Biochemist: The target is antibiotic biosynthesis monooxygenase from Dactylosporangium fulvum: MNSGEGGTVPSHTVRVIVYLRAAAGGAAALREAYRATDWAGGKVPGMLGCELLRDAEREDGYCVLSEWETLDAFRAWQLGPEHTARPSALRPFQDRRVAPHYRVFEPDPGD

The starting nanobody, numbered sequentially: EVQLVESGGGLVQAGGSLRLSCVASGIILEEHLIAWYRQPPGNERDWVATIYLEWTRYADSVKGRFTVSRDNAKNTLYLQMNSLEPEDTATYYCWDNEDDIWGQGTLVTVSS

Here is the predicted structure of the unmutated complex.
Amino acid sequence: MNSGEGGTVPSHTVRVIVYLRAAAGGAAALREAYRATDWAGGKVPGMLGCELLRDAEREDGYCVLSEWETLDAFRAWQLGPEHTARPSALRPFQDRRVAPHYRVFEPDPGD
Amino acid sequence: EVQLVESGGGLVQAGGSLRLSCVASGIILEEHLIAWYRQPPGNERDWVATIYLEWTRYADSVKGRFTVSRDNAKNTLYLQMNSLEPEDTATYYCWDNEDDIWGQGTLVTVSS
Repeated sequence: MNSGEGGTVPSHTVRVIVYLRAAAGGAAALREAYRATDWAGGKVPGMLGCELLRDAEREDGYCVLSEWETLDAFRAWQLGPEHTARPSALRPFQDRRVAPHYRVFEPDPGD
Repeated sequence: EVQLVESGGGLVQAGGSLRLSCVASGIILEEHLIAWYRQPPGNERDWVATIYLEWTRYADSVKGRFTVSRDNAKNTLYLQMNSLEPEDTATYYCWDNEDDIWGQGTLVTVSS
């Protein structure tokens, strides 16, 4: 969905949160691994943005938050050759206390 | 330890069908993103199809001819290949994206 006219973002956009921890190699190594991914900086078709976030209250907690035009766009990337061509550099930092280590959300339409 | 074992390859005439299997041990396949790749003789590996949970995606060259499916009770992934063409000749591998583990491959030869 195009938002170039200053209107509201369509309510069907999807947010994906990948839960990470710095325990495996510290924060610097995690940040470097994130920058090594092809999707860092939101350059994937259908991706509206991608950002590495640090837990403001827990020093070891991180996540990657990505936003996608549609669920189909996310799944096309997730299952496609760009994602499957190489192991994710972030795999060593996945938060193993969460299963699955990521969640897919869409806006709550309310009533 | 994680292992993937492909089988079902063989010689088939163009237009024919084969079903490949990928049996996994050490993981629950349903929980992993698994892909089929193929390596034509003298060439690099090409992506064929991916399955994760109930979602599938296919390379353009195989859409409509190949179908991936999973039998969770047998922890086995299948690749049903129909309307085979000589350019489908390759060694076919399954790949566990989550663990970066490849199977040994199974050879498919399609004769004209």

Structural biologist: All structures and binding outcomes here are computer predictions, not measurements.

Biochemist: Is binding gained or reduced with N97R in the binder's CDR3?

Structural biologist: Reduced, by prediction. The backbone of Asn97 hydrogen-bonds to the target's Arg91. The mutant has no reliable placement on the target, so the contacts can't tell us why.

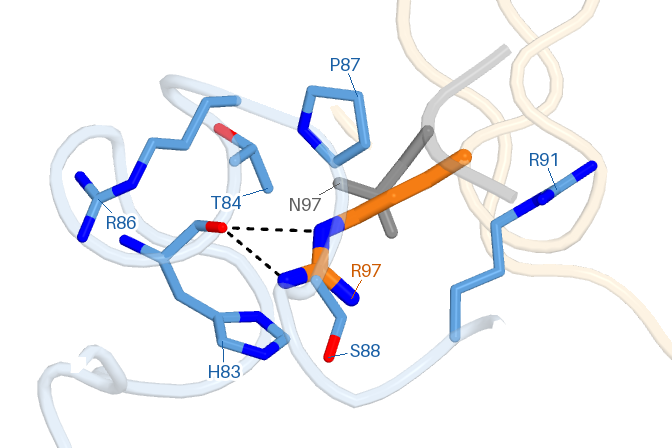
N97R near target His83, Arg86 and Arg91, with the old side chain gray, the new one orange and target residues blue. In every panel, a dashed line is a polar contact in that particular model; the discussion ignores those that don't recur across predictions.

Biochemist: What do W55E and E98K do to binding?

Structural biologist: They are predicted to impair it. In CDR2, Trp55 lies against target Arg75 and Leu79, while Glu98 makes a backbone hydrogen bond to target Arg91. The mutant's pose is uncertain. Losing the ring or bringing a positive charge near Arg91 could each be responsible.

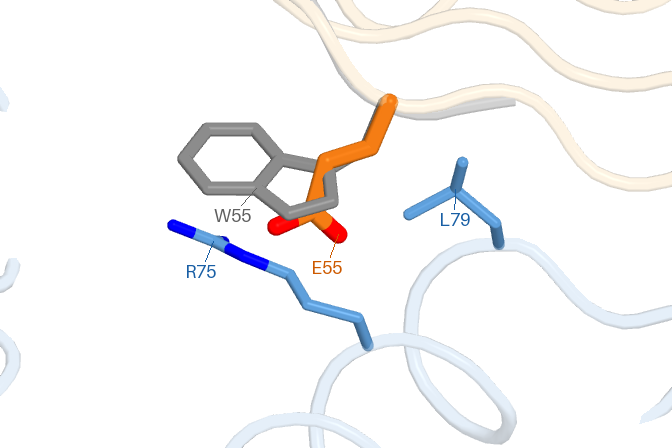
W55E, laid onto the earlier design's pose, with target Arg75 and Leu79.

Biochemist: Is the E31D mutant likely to gain or lose affinity?

Structural biologist: Likely neither; predicted affinity roughly holds. Neither acid makes a lasting target contact from this CDR1 position. The starting design remains the running best.

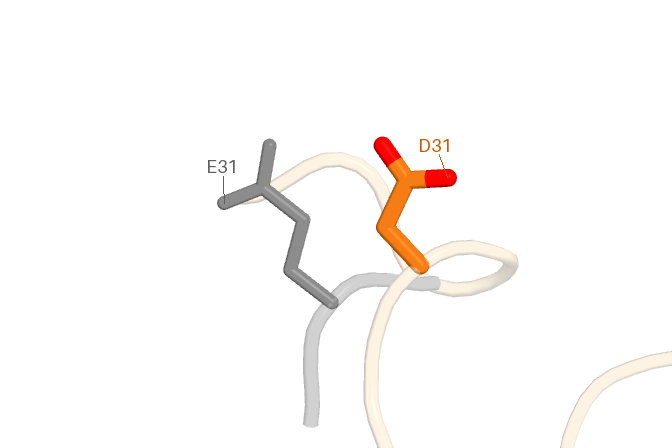
E31D, with no target residue close enough to draw.

Biochemist: Is binding gained or reduced with L33I, W55Y and R57K?

Structural biologist: Reduced, in the model. Leu33 in CDR1 rests against target Gln78, and Trp55 against Arg75 and Leu79. Arg57 in CDR2 hydrogen-bonds to the target's Ala76 backbone and touches Leu79 and Gly80. Each substitution is conservative, yet together they leave no dependable pose, and I can't single one out.

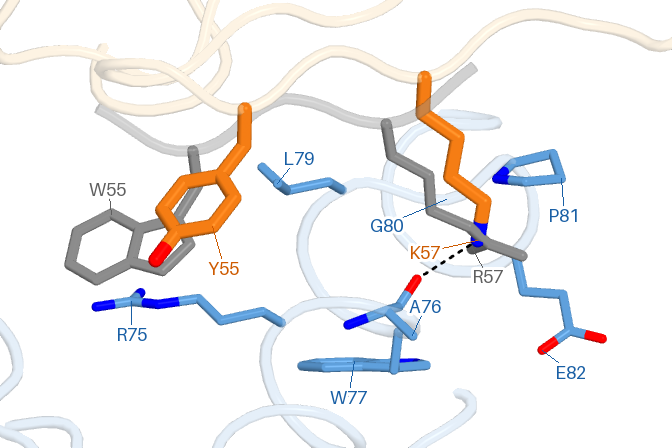
R57K and W55Y near target Arg75, Ala76 and Leu79.

Biochemist: Explain what L33N does.

Structural biologist: It impairs predicted binding, and the complex becomes uncertain. Asparagine is close to leucine in size but polar, so the contact with target Gln78 may depend on a nonpolar surface.

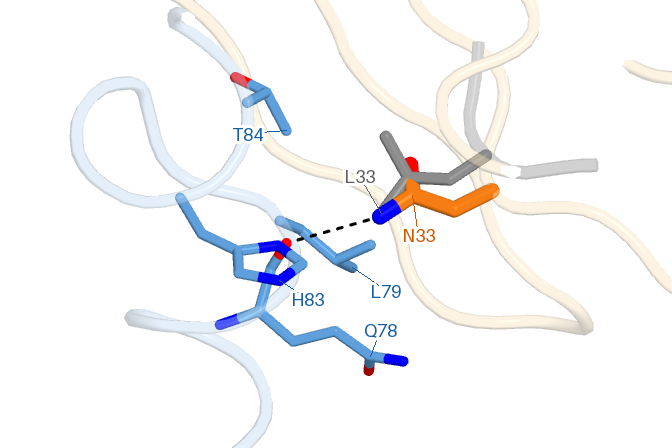
L33N near target Gln78 and Leu79.

Biochemist: Would L33V gain or lose affinity?

Structural biologist: It is likely to lose affinity, again without a trustworthy pose. Being nonpolar is apparently not enough. Valine is shorter and branches next to the backbone, so it may not reach target Gln78 as leucine does.

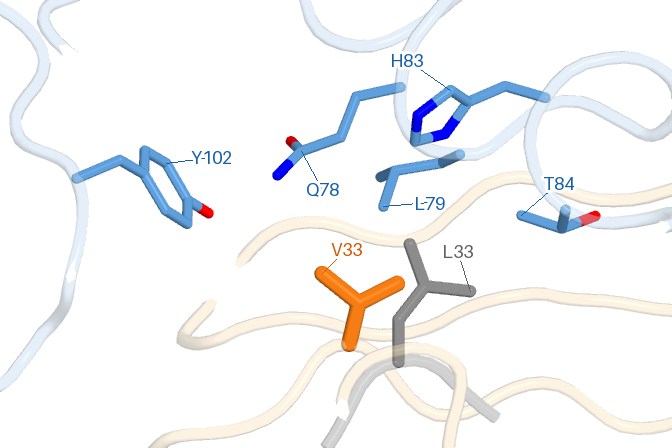
L33V near target Gln78, Leu79 and Thr84.

Biochemist: Is binding gained or reduced with T50L, I51E and E98N?

Structural biologist: The prediction is reduced binding, with no clear placement. Thr50 in CDR2 touches target Leu79 and hydrogen-bonds to its backbone, and leucine has no hydroxyl to offer. But Ile51, which has no stable target contact, also gains a charge, and Glu98 loses one near target Arg91. Any of these could matter.

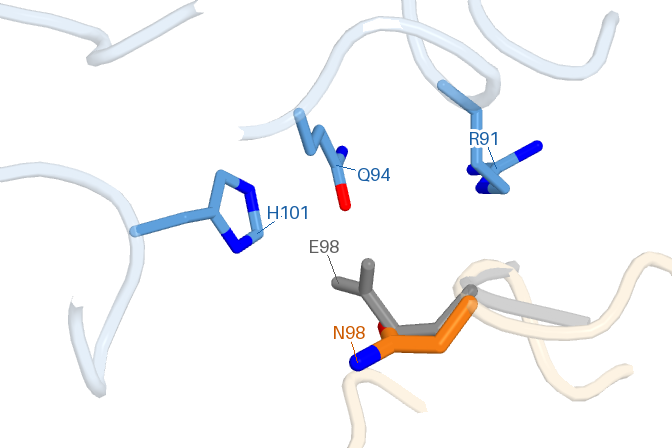
E98N, laid onto the earlier design's pose, with target Arg91, Gln94 and His101.

Biochemist: What does L33H do?

Structural biologist: It is expected to impair binding, and its pose is unresolved. A flat, polar ring does not stand in for leucine either. I infer that the spot beside target Gln78 suits leucine's combination of length, shape and greasiness.

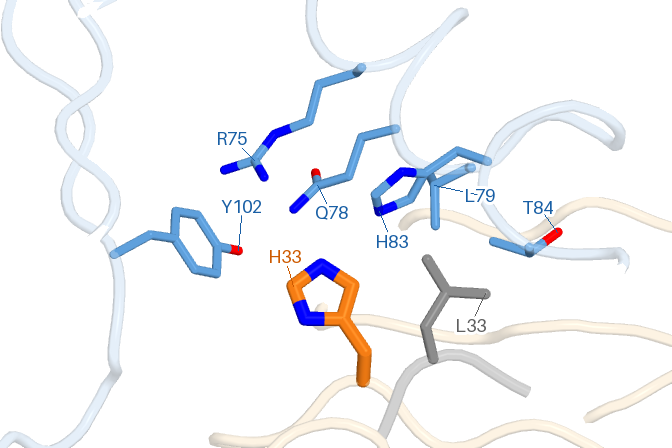
L33H near target Gln78, Leu79 and His83.

Biochemist: How would you assess the affinity of W95Y?

Structural biologist: A gain is likely, making this the running best. Trp95 in CDR3 sits against target Thr84 and Pro87, whereas Tyr95 only grazes those two and Arg86. The binder's framework Trp47 also loses contact with target Gly80. The contacts don't explain the gain, though a smaller ring might ease crowding.

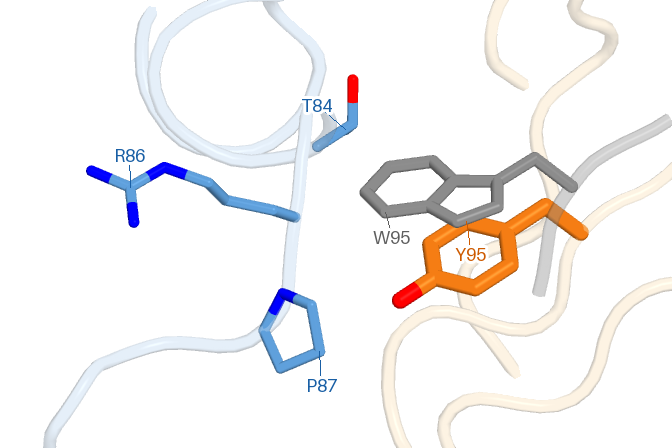
W95Y with target Thr84, Arg86 and Pro87.

Biochemist: With Tyr95 kept, is binding gained or reduced by R57V?

Structural biologist: Gained, by prediction, and Val57 carries forward. Arginine's hydrogen bond to the target's Ala76 backbone and its Gly80 contact go, while valine keeps the contact with Leu79. The binder's Trp47 regains Gly80, and its Tyr52 now meets Leu79. A compact hydrophobic side chain may let its neighbors close around that leucine.

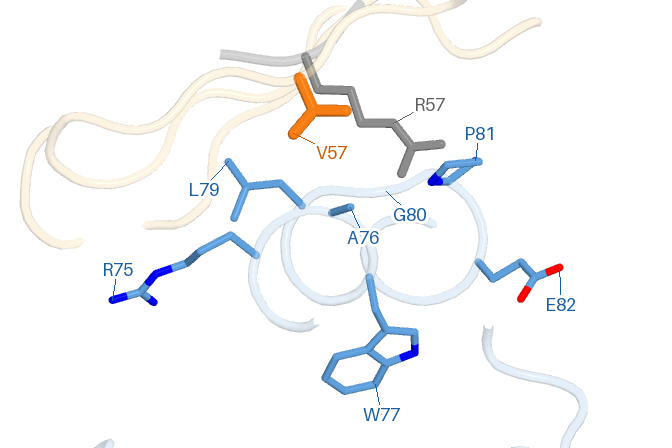
R57V near target Ala76, Leu79 and Gly80.

Biochemist: Explain what Y52L and N97R do together.

Structural biologist: They enhance modelled binding and give the next running best. In CDR2, Leu52 keeps tyrosine's contacts with target Gln78 and Leu79 but gives up Tyr102, hydrogen bond included. Asn97, by now bonded to the target backbone at Thr84 and Arg86, becomes an arginine that hydrogen-bonds to His83 and to the backbone at His83 and Arg86. It also lies along those residues, Thr84 and Pro87. Target Thr84 trades a hydrogen bond with the binder's Tyr37 for one with Thr50.

Arginine's reach and multiple donors plausibly suit this stretch of backbone. Yet N97R alone hurt the starting design, so its value seems to depend on its surroundings, and I can't separate it from Y52L.

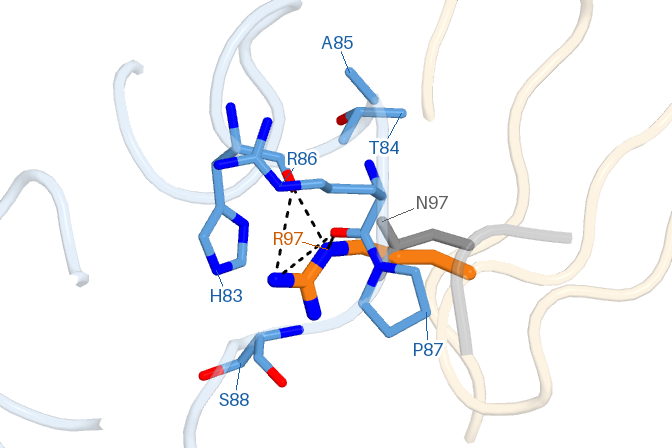
N97R with target His83, Thr84, Arg86 and Pro87.

Biochemist: Is a mutant with L33V, L52A and R97K likely to gain or lose affinity?

Structural biologist: Likely to lose a great deal. Leu33 contacts target Gln78 and Thr84, but Val33 only brushes Gln78 and Leu79. Ala52 keeps Leu79 and loses Gln78. Lys97 retains both backbone hydrogen bonds but not the extra one to His83, nor the snug fit against Arg86 and Pro87. The binder's Thr50 also loses its bond to Thr84. Three shorter side chains appear to thin the interface in several places at once.

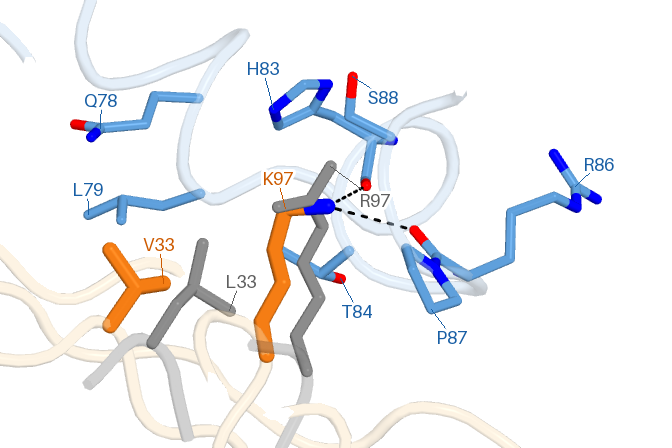
R97K and L33V near target Gln78, His83, Thr84 and Arg86.

Biochemist: Is binding gained or reduced with T50M and R97L?

Structural biologist: Sharply reduced, in the prediction, with no credible pose. Thr50 hydrogen-bonds to target Thr84 and the Leu79 backbone, and Arg97 to His83 and Arg86. Both replacements are nonpolar, so lost hydrogen bonds are a plausible cause, though I can't divide the blame.

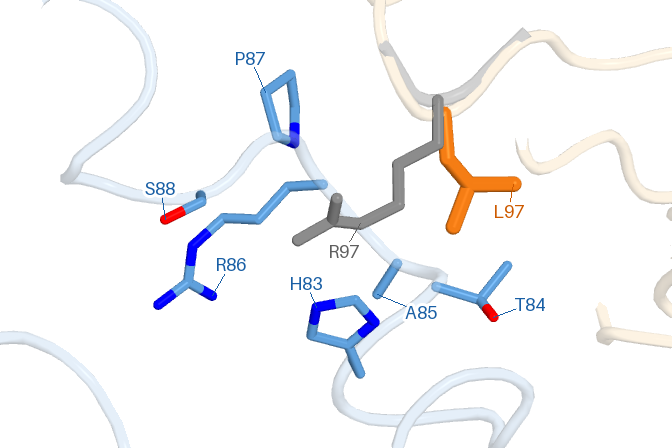
R97L, laid onto the earlier design's pose, with target His83, Arg86 and Pro87.

Biochemist: What do W55D and Y95V do?

Structural biologist: They severely impair predicted binding and leave the placement in doubt. Trp55 now covers target Leu71 and Arg75, while Tyr95 lightly touches Thr84 through Pro87. Both rings are lost. Aspartate could in principle pair with Arg75, but it offers little surface for Leu71.

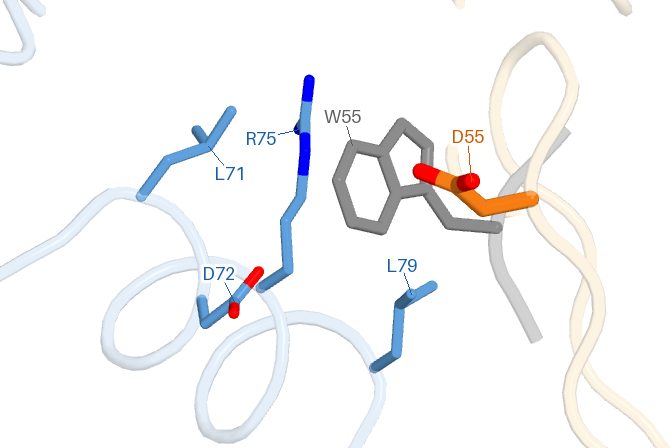
W55D with target Leu71, Asp72, Arg75 and Leu79.

Biochemist: Would L52W, W55I and R97Y gain or lose affinity?

Structural biologist: A large loss is likely, and the pose is unreliable. Tryptophan may crowd Leu52's place against target Gln78 and Leu79, isoleucine offers Leu71 and Arg75 no ring, and tyrosine probably cannot reproduce Arg97's hydrogen bonds. Their separate effects are unknown.

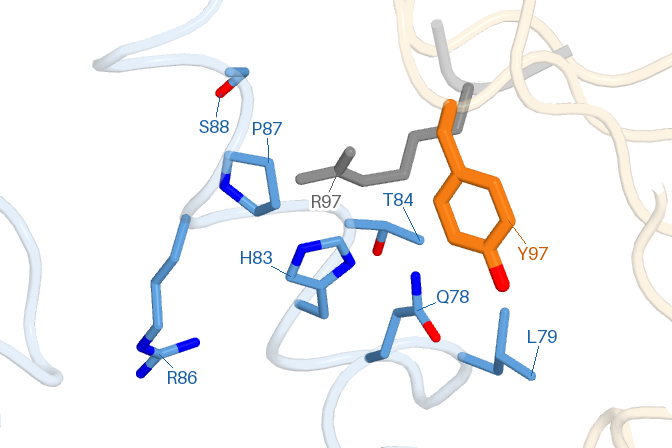
R97Y near target His83, Thr84, Arg86 and Pro87.

Biochemist: Is binding gained or reduced with I51T, L52V and W55Y?

Structural biologist: Gained, according to the model, so all three are kept. Thr51, like isoleucine, only skims target Leu79. Val52 holds Leu79 but releases Gln78, and Tyr55 preserves tryptophan's contacts with Leu71 and Arg75. Elsewhere in the binder, Leu33 shifts from target Thr84 to Leu79, Thr50 settles against Thr84, and Arg97 reaches Ser88. This suggests a closer overall fit, with no one substitution demonstrably responsible.

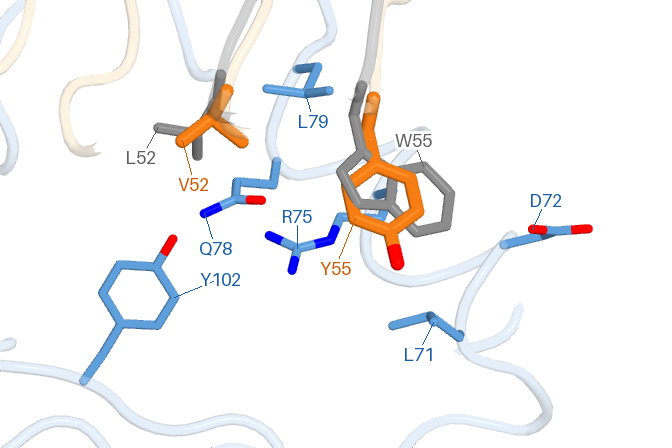
L52V and W55Y near target Leu71, Arg75, Gln78 and Leu79.

Biochemist: Which design is best overall?

Structural biologist: That last mutant, predicted to bind far better than the start and with a confidently modelled interface. It carries I51T, Y52V, W55Y, R57V, W95Y and N97R: EVQLVESGGGLVQAGGSLRLSCVASGIILEEHLIAWYRQPPGNERDWVATTVLEYTVYADSVKGRFTVSRDNAKNTLYLQMNSLEPEDTATYYCYDREDDIWGQGTLVTVSS

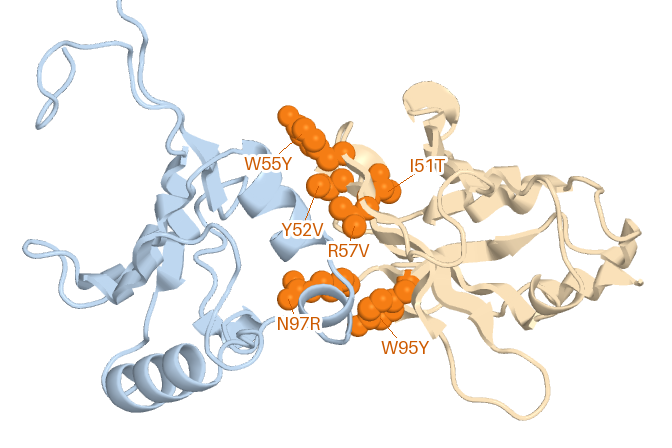
The final complex, with the target pale blue, the binder pale orange and side chains that differ from the start as orange spheres.

Biochemist: What does this target want from a binder?

Structural biologist: The predictions favor compact hydrophobic side chains around the target's helical Leu79, supplied by Leu33, Val52 and Val57, with Thr50 hydrogen-bonding to its backbone and to Thr84. They favor an aromatic ring at binder position 55 against target Leu71 and Arg75, and tyrosine over tryptophan at 95. In this setting, Arg97 suits the target's His83 to Ser88 stretch.

The binder's framework Tyr37 and Trp47 cover target Thr84, with Trp47 also meeting Gly80 and Pro81. Its Glu98 makes a backbone hydrogen bond to target Arg91, Asp99 forms a salt bridge with that arginine, and Asp100 touches Pro87.

The clearest thing to avoid is replacing Leu33. On weaker evidence, from combined substitutions, the predictions also disfavor nonpolar residues at 50, alanine or tryptophan at 52, losing the ring at 55 or 95, and replacing Glu98 or an established Arg97.